# Designing a minibinder against ribonuclease VapC

The target was VapC from Coraliomargarita, a member of a ribonuclease family known from bacterial toxin–antitoxin systems.

Target sequence: MILDTCFLIDLQREARKSERGRATDFLQMHADAAFSISVISVTEFLEGFAEPGEGERLLRAYTRINLDSKVAGQAARIRRDLRLEGDLIGDFDILIAATALSESLPLVTRNVSEFSRIKGLELIAY

Starting minibinder, 92 residues: DDDDDDEEEELEEKVKKGDSSNKYDIALFIIEIAGEDKPDSKFANKVLLLLVDGPDPPPDPKDFIEKVAKLGGDSPKIKKLLKLLKKKIKKN

Predicted complex (target, then binder):
């Protein structure tokens, strides 16, 4: 499964507060799942830390998927389709979705309405 | 490098420098070390679930470390990490 950026943010906040929430409830339901992240989510997640080392420690849990030409090609298709439909979403979200499609993996997100417009993308709500 | 002696010295130094004053910082440190060679999201998830367990969260760092030890199984690196952390907390 690929985790989106919001999931990582929610997870870190729940862990820091030692409080259950949407992200940790999802982990409990999927305790044996392997998780990956796009390098785009690395950028978005770490940007929020005054001391990036804290965020880096959490991200060591996850396999990072790089942007390559295959991901770029998927992103181009997604961006074109959404533009023609008048429903363009943010470029970082397009790149994350393209990563999930290129890996044939579901995307875990709470932003189902935004990602549901992308053909062939399997979504798992948290 | 591949030298096990260098890795052991590096781990001891990281534990010495690390923050072990609360269970959150300890949890992040354990996750970092466990994923150093290869990501292990299944182990990390279990560590995070122990951290946020609502009915009976560990009251201090020692209890948390002991519960993590039950998760780590037979991993020699994790067993050594937890032993070093117990030593450090005992001194404090």
């Amino acid at each position: 499964m690929i985790l989106d950026t919001c999931f990582l943010i929610d997870l870190q906040r729940e862990a820091r507060k030692s409080e259950r929430g949407r992200a940790t409830d999802f982990l409990q339901m999927h305790a044996d799942a392997a998780f990956s992240i796009s390098v785009i989510s690395v950028t978005e997640f770490l940007e929020g830390f005054a001391e990036p080392g804290e965020g880096e420690r959490l991200l060591r849990a996850y396999t990072r998927i790089n942007l390559d030409s295959k991901v770029a090609g998927q992103a181009a298709r997604i961006r074109r389709d959404l533009r023609l439909e008048g429903d363009l979403i943010g470029d970082f979200d397009i790149l994350i979705a393209a990563t999930a499609l290129s890996e044939s993996l579901p995307l875990v997100t709470r932003n189902v309405s935004e990602f549901s417009r992308i053909k062939g993308l399997e979504l798992i709500a948290y | 490098d591949d030298d096990d002696d260098d890795e052991e010295e590096e781990l001891e130094e990281k534990v010495k420098k690390g923050d072990s004053s609360n269970k959150y910082d300890i949890a992040l440190f354990i996750i970092e070390i466990a994923g150093e060679d290869k990501p292990d999201s299944k182990f990390a998830n279990k560590v995070l679930l122990l951290l946020v367990d609502g009915p009976d969260p560990p009251p201090d760092p020692k209890d948390f470390i002991e519960k993590v030890a039950k998760l780590g199984g037979d991993s020699p690196k994790i067993k050594k990490l937890l032993k070093l952390l117990k030593k450090k907390i005992k001194k404090n």

The target's site was largely helical. It offered nonpolar side chains, including L11, A15, L27, L58 and A61, alongside polar and charged ones such as Q12, R16, E54 and R57. Strand residue F35 and loop residue Y62 extended this surface, which the binder met mainly through its helices 2 and 3.

Every structure here was predicted, and every outcome came from scoring a modelled interface rather than from measurement. Each mutant was built on the best design so far, called the baseline. Mutated residues always belong to the binder, and their contact partners to the target.

## 1. N45T + V52Q + P55D

N45 lay against target L27 and F35, and V52 against S18, E19, R20 and T24. P55 had no stable partner. Predicted binding was essentially unchanged, so the baseline stayed. T45 lost F35, while Q52 hydrogen-bonded to the E14 and E19 backbones; gains and losses may have cancelled.

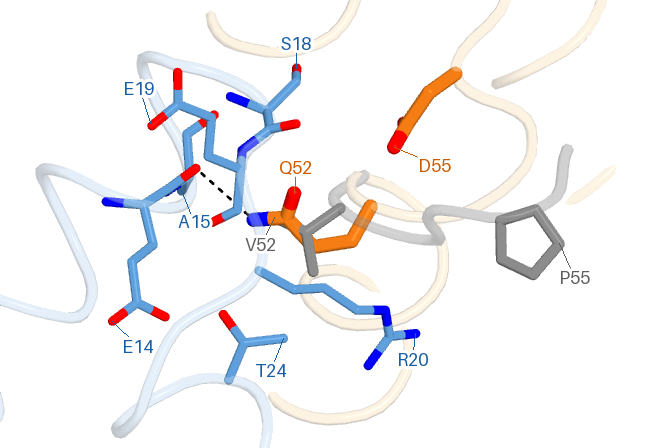
V52Q and P55D near target E14, S18, E19 and T24, with old side chains gray, new ones orange and target residues blue. Dashes in these pictures mark polar contacts in a single prediction; some don't hold up in repeat predictions, and the text doesn't count them.

## 2. K23R + I31T + L51K

K23 grazed target S18, I31 rested on A61, and L51 on A15. The mutant was inferior by the score. T31 lost A61, while K51 hydrogen-bonded to A15, R16 and S18. Those bonds perhaps could not repay the cost of stripping water from a charged side chain.

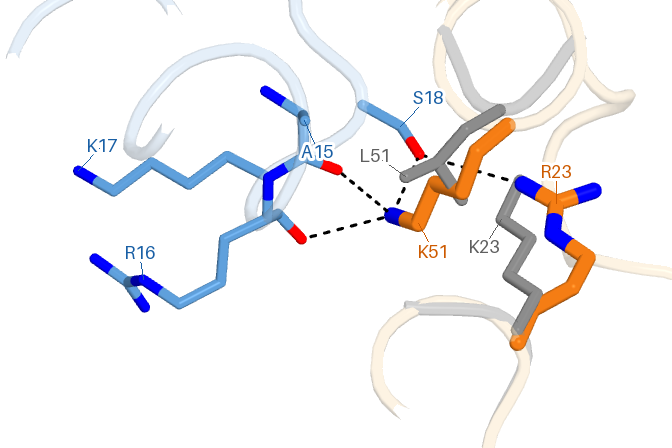
L51K and K23R beside target A15, R16 and S18.

## 3. Y24W + E36V + D40L

Y24 hydrogen-bonded to target Q12 and E54 and leaned on A15 and R16. E36 brushed R60, and D40 brushed A61. These mutations were predicted to diminish binding. W24 kept the E54 bond but lost that to Q12, plausibly because tryptophan lacks tyrosine's hydroxyl.

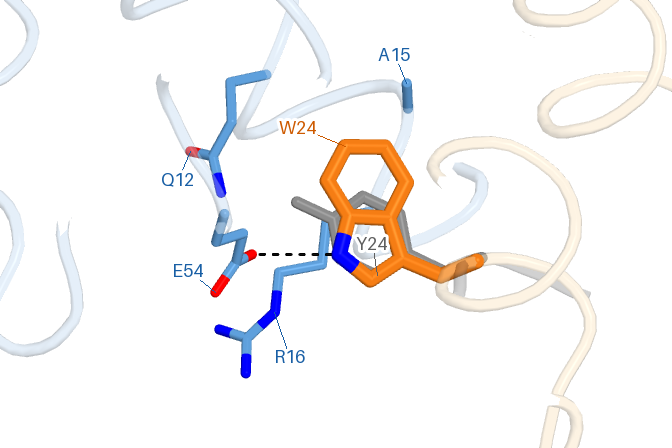
Y24W among target Q12, A15, R16 and E54.

## 4. K23Y + P39Q + L48A

K23 skimmed target S18, P39 met Y62 and T63, and L48 nestled among L11, L27 and L58. By the score, this mutant was far inferior. It could not be placed reliably on the target. Shortening L48 may have left a hydrophobic cavity, though that mutation was not isolated.

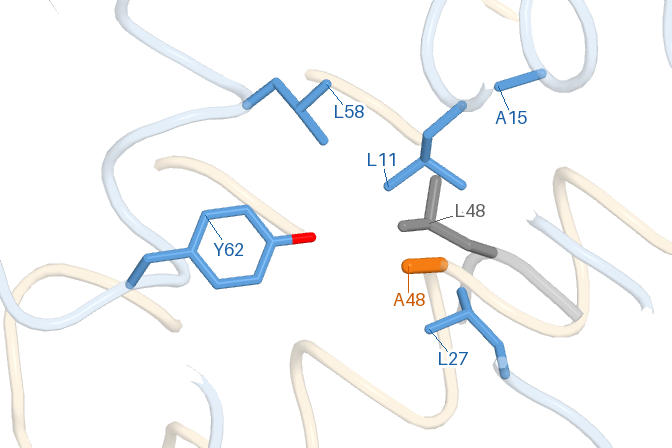
L48A laid onto the earlier design's pose, with target L11, L27 and L58.

## 5. P39W + S41R + K42Y

P39 touched target Y62 and T63, S41 hydrogen-bonded to the F35 and A61 backbones, and K42 to the D32 backbone. Predicted binding diminished. Those bonds vanished and W39 found no lasting partner, although R41 bonded to T63. Arginine was probably too long to reproduce serine's geometry.

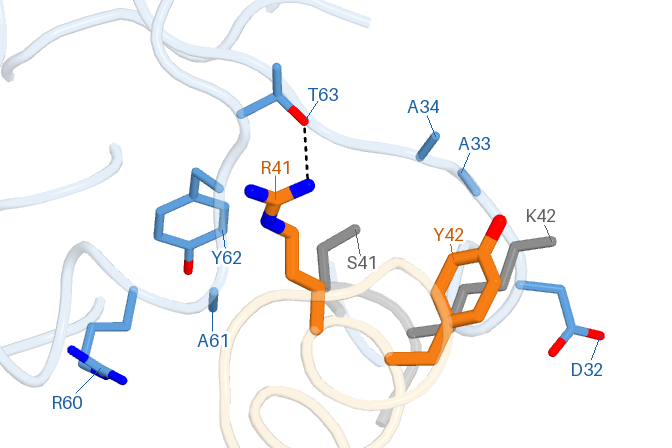
S41R and K42Y near target D32, A33, Y62 and T63.

## 6. L28H + G35Q + P39Q

L28 lay on target R57 and L58, G35 just reached R60, and P39 met Y62 and T63. The combination was predicted to diminish binding sharply. No trustworthy arrangement emerged, so a mismatch between polar histidine and leucine's packing site remained only a possibility.

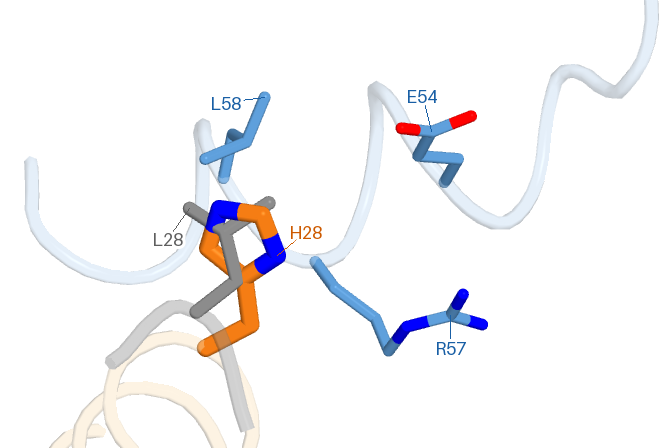
L28H beside target E54, R57 and L58.

## 7. Y24E + I31V + A44Y

Y24 bonded to target Q12 and E54, while I31 and A44 both contacted A61. The result was greatly inferior by the score. E24 formed a salt bridge with R16 but lost tyrosine's hydrogen bonds, and V31 lost contact. Placing a carboxylate near target E54 may also have been costly.

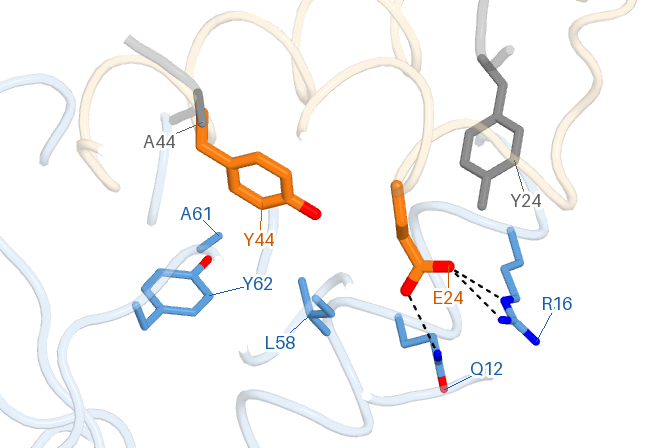
Y24E and A44Y near target Q12, R16 and A61, with the old binder laid onto the new pose.

## 8. E32V + L49Y + L51A

E32 touched target R57, L49 covered T24, L27 and Q28, and L51 sat on A15. Predicted binding was strongly diminished. Y49 hydrogen-bonded to R20 and Q28 but left T24 and L27, and A51 lost A15. The new polar contacts apparently could not replace leucine packing.

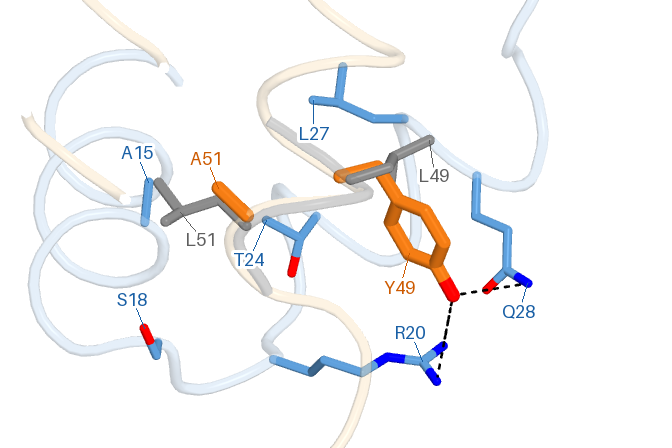
L49Y and L51A with target A15, R20, T24, L27 and Q28.

## 9. S41I + L49Y + V52M

S41 bonded to target F35 and A61, L49 met T24, L27 and Q28, and V52 lay along the S18–R20 loop. This set scored as far inferior. Its placement was uncertain; losing serine's hydroxyl while enlarging all these side chains may have unseated binder helix 3.

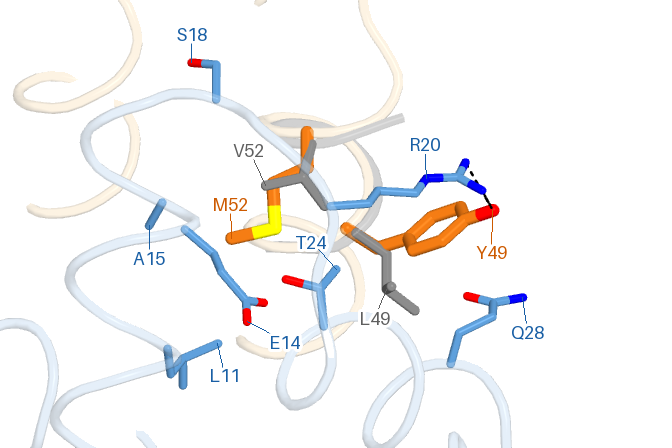
V52M and L49Y near target S18, R20, T24 and Q28.

## 10. P39Y + S41A + L51R

P39 rested on target Y62 and T63, S41 bonded to F35 and A61, and L51 covered A15. Together the mutations were predicted to diminish binding greatly. Y39 and A41 made only glancing contact, a loss that seemingly outweighed R51's new hydrogen bonds to A15, R16 and S18.

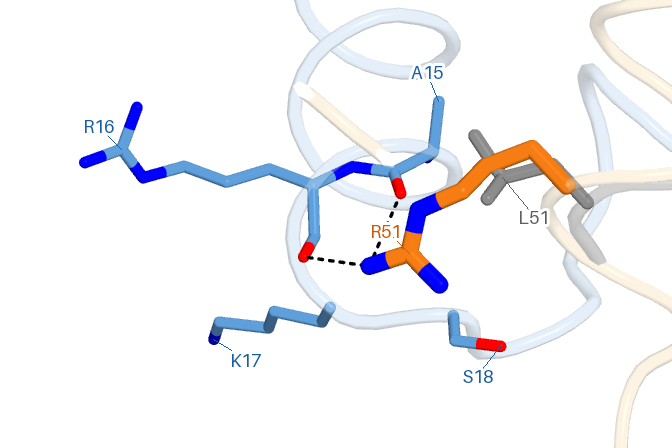
L51R beside target A15, R16 and S18.

## 11. E32G + F43Y + D53G

E32 lay against target R57, F43 had no consistent partner, and D53 formed a salt bridge with R20. The mutant was superior by the score and became the baseline, carrying all three mutations forward. Both glycines made only faint contact, and Y43 still had no partner. Binder L28 gained target E54 and binder D40 bonded to the A61 backbone, while binder I31 and A44 lost A61. These contacts did not clearly explain the gain.

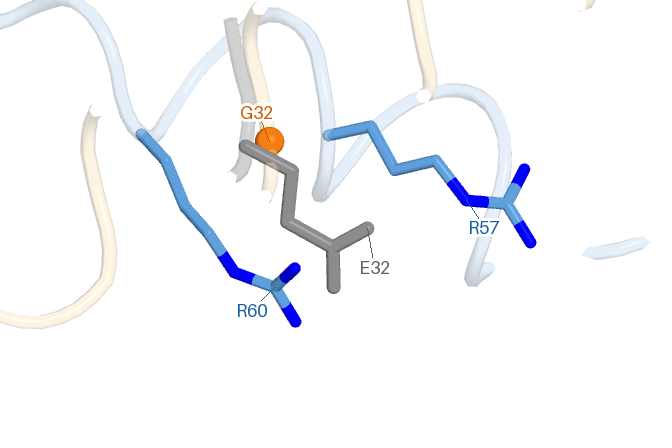
E32G near target R57 and R60.

## 12. K23W + Y24E + L28Q

K23 grazed target S18, Y24 bonded to Q12 and E54, and L28 contacted E54, R57 and L58. Against the new baseline, predicted binding diminished. E24 lost those bonds, and Q28 traded its packing for a bond to Q12, probably loosening the hold of binder helix 2.

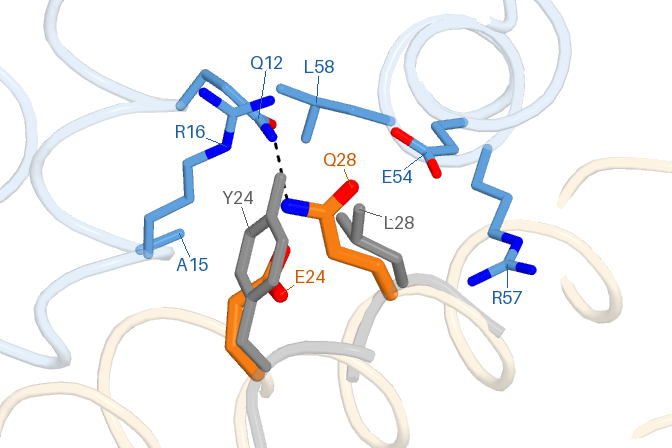
Y24E and L28Q among target Q12, R16, E54, R57 and L58.

## 13. S41G + L49T + L51Y

S41 engaged target F35, A61 and Y62, L49 spanned T24, L27 and Q28, and L51 touched A15. The score marked this mutant as much inferior. G41 kept only its backbone bond to A61, T49 lost T24, and Y51 added a bond to A15. The smaller side chains likely left gaps.

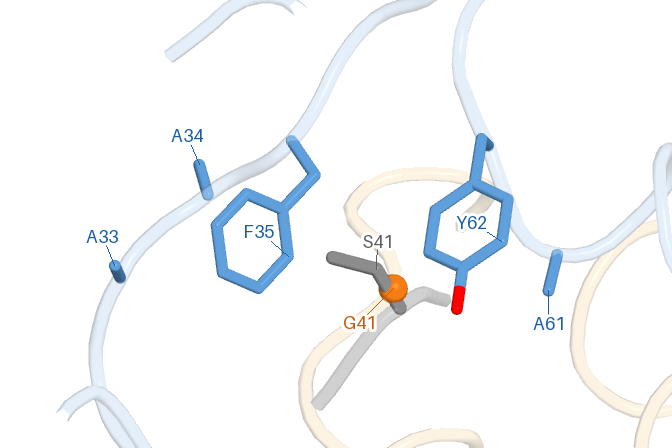
S41G beside target F35, A61 and Y62.

## 14. Y24T + L49F + L51I

Y24 linked target Q12 and E54, L49 lay across T24, L27 and Q28, and L51 met A15. These changes were predicted to diminish binding substantially. Binder T24 bonded to A15 and S18 instead, F49 retained only Q28, and I51 stayed on A15. Reach and shape seemed to matter beyond simply keeping a hydroxyl or a nonpolar group.

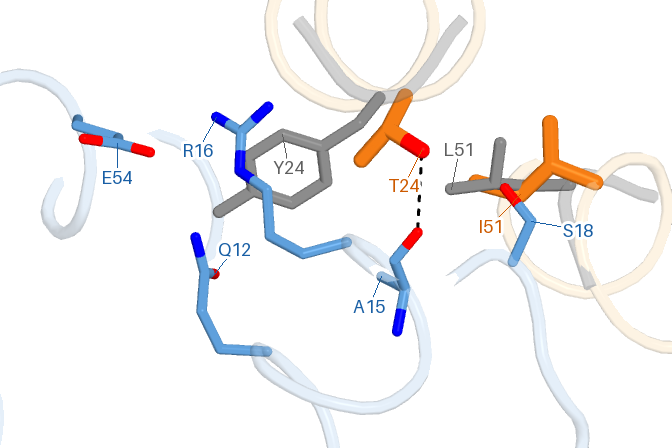
Y24T and L51I near target Q12, A15, S18 and E54.

## 15. S41I + L49S + V52A

S41 bonded to target F35 and A61, L49 covered T24, L27 and Q28, and V52 adjoined the S18–R20 loop. The mutant proved far inferior by the score. No dependable complex was obtained. Loss of the hydroxyl at 41 or of nonpolar surface at 49 and 52 could have contributed.

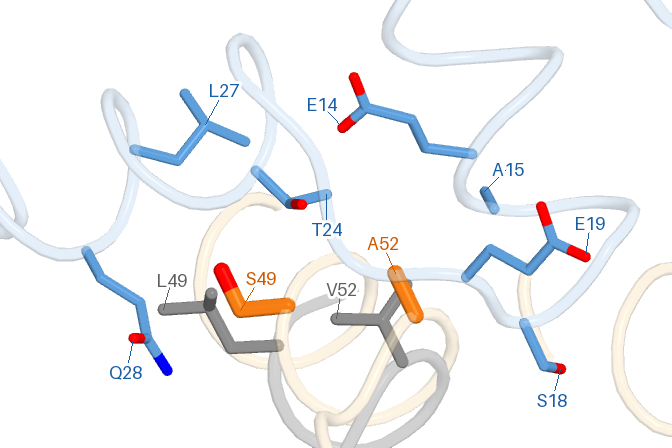
V52A and L49S with target S18, E19, T24, L27 and Q28.

## 16. Y24V + K42G + L51Y

Y24 hydrogen-bonded to target Q12 and E54, K42 bonded to D32, and L51 rested on A15. Predicted binding diminished steeply. V24 kept only R16, G42 lost contact, and Y51 shifted to S18. Binder L28 also lost target E54 and R57, suggesting that helix 2 had moved.

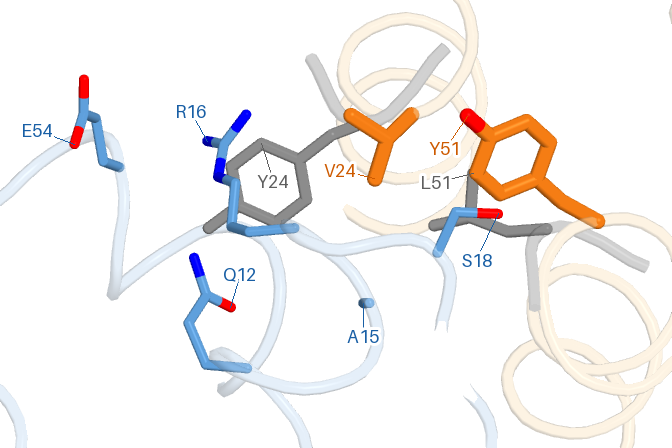
Y24V and L51Y among target Q12, A15, R16, S18 and E54.

## 17. P39V + L49F + L51W

P39 adjoined target Y62 and T63, L49 touched T24, L27 and Q28, and L51 met A15. By the score, the combination was markedly inferior. The model gave no reliable placement; bulky rings perhaps fitted poorly where the leucines had sat.

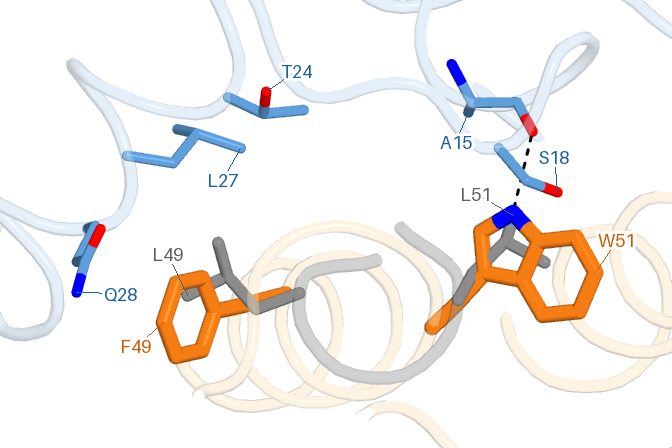
L49F and L51W near target A15, T24, L27 and Q28.

## 18. D40K + S41Y + L48E

D40 shared a backbone hydrogen bond with target A61, S41 engaged F35, A61 and Y62, and L48 contacted L11 and L27. The mutations were predicted to diminish binding severely. The binder's position was unresolved. Burying a charge among leucines and crowding position 41 were both plausible causes.

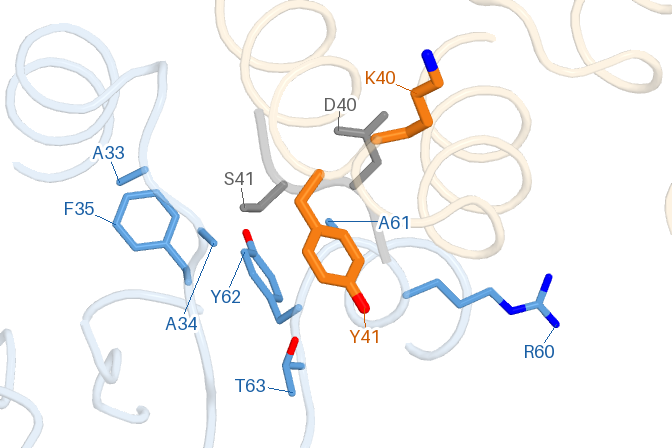
S41Y and D40K beside target F35, R60, A61 and Y62.

## 19. G18I + F29L + S41T

G18 had no regular partner, F29 brushed target R57, and S41 bonded to F35 and A61 while touching Y62. This set was predicted to boost binding and was carried forward. T41 nestled against F35 and Y62 and bonded to the A61 backbone, though no longer to F35. Binder A44 regained target A61, and binder N45 bonded to Y62. Since I18 and L29 added no contacts, threonine's small, methyl-bearing side chain was a plausible contributor, but it was never tested alone.

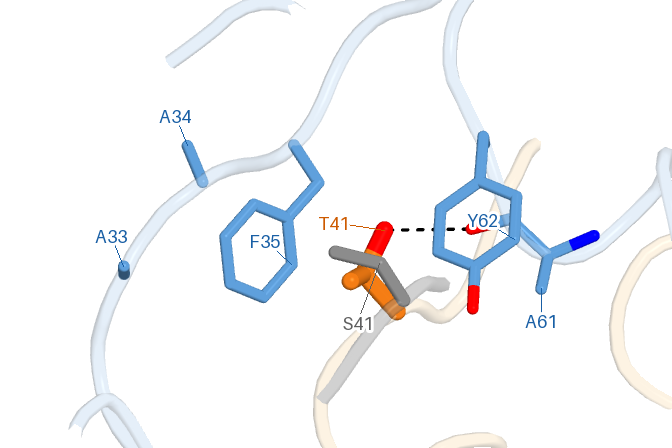
S41T among target F35, A61 and Y62.

## What the predictions favored

The best design was mutant 19, combining E32G + F43Y + D53G with G18I + F29L + S41T. It was superior to the start by the score, and its interface was predicted with confidence.

Final sequence: DDDDDDEEEELEEKVKKIDSSNKYDIALLIIGIAGEDKPDTKYANKVLLLLVGGPDPPPDPKDFIEKVAKLGGDSPKIKKLLKLLKKKIKKN

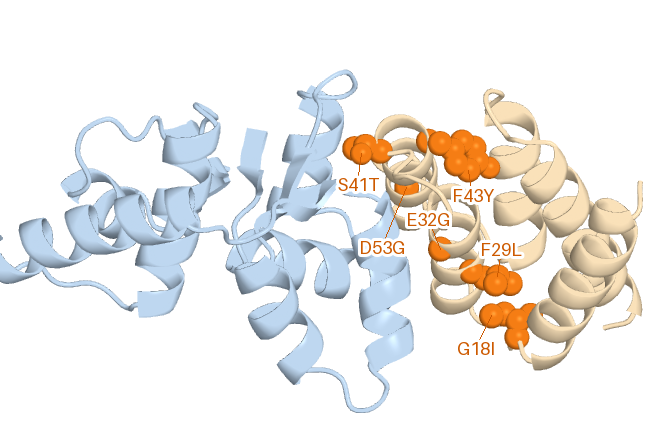
The whole final complex, with the target pale blue, the binder pale orange and side chains that differ from the start as orange spheres.

Because mutations came in groups, preferences at single positions remained inferences. On binder helix 2, the predictions favored tyrosine at 24, able to hydrogen-bond to target Q12 and E54, and leucine at 28 against target E54, R57 and L58.

On binder helix 3, they favored a small hydroxyl-bearing residue at 41, threonine or serine, beside target F35, A61 and Y62. Aliphatic side chains carried much of the rest: L48 against target L11 and L58, L49 against T24, L27 and Q28, and L51 against A15. Position 52 kept valine along the target's S18–R20 loop, although glutamine appeared tolerated, and the salt bridge from binder D53 was dispensable.

The predictions disfavored mutants that replaced Y24, put a bulky or hydroxyl-free residue at 41, or exchanged the interface leucines for small, polar, charged or aromatic residues. Extra hydrogen bonds generally did not compensate for disturbing that close nonpolar fit.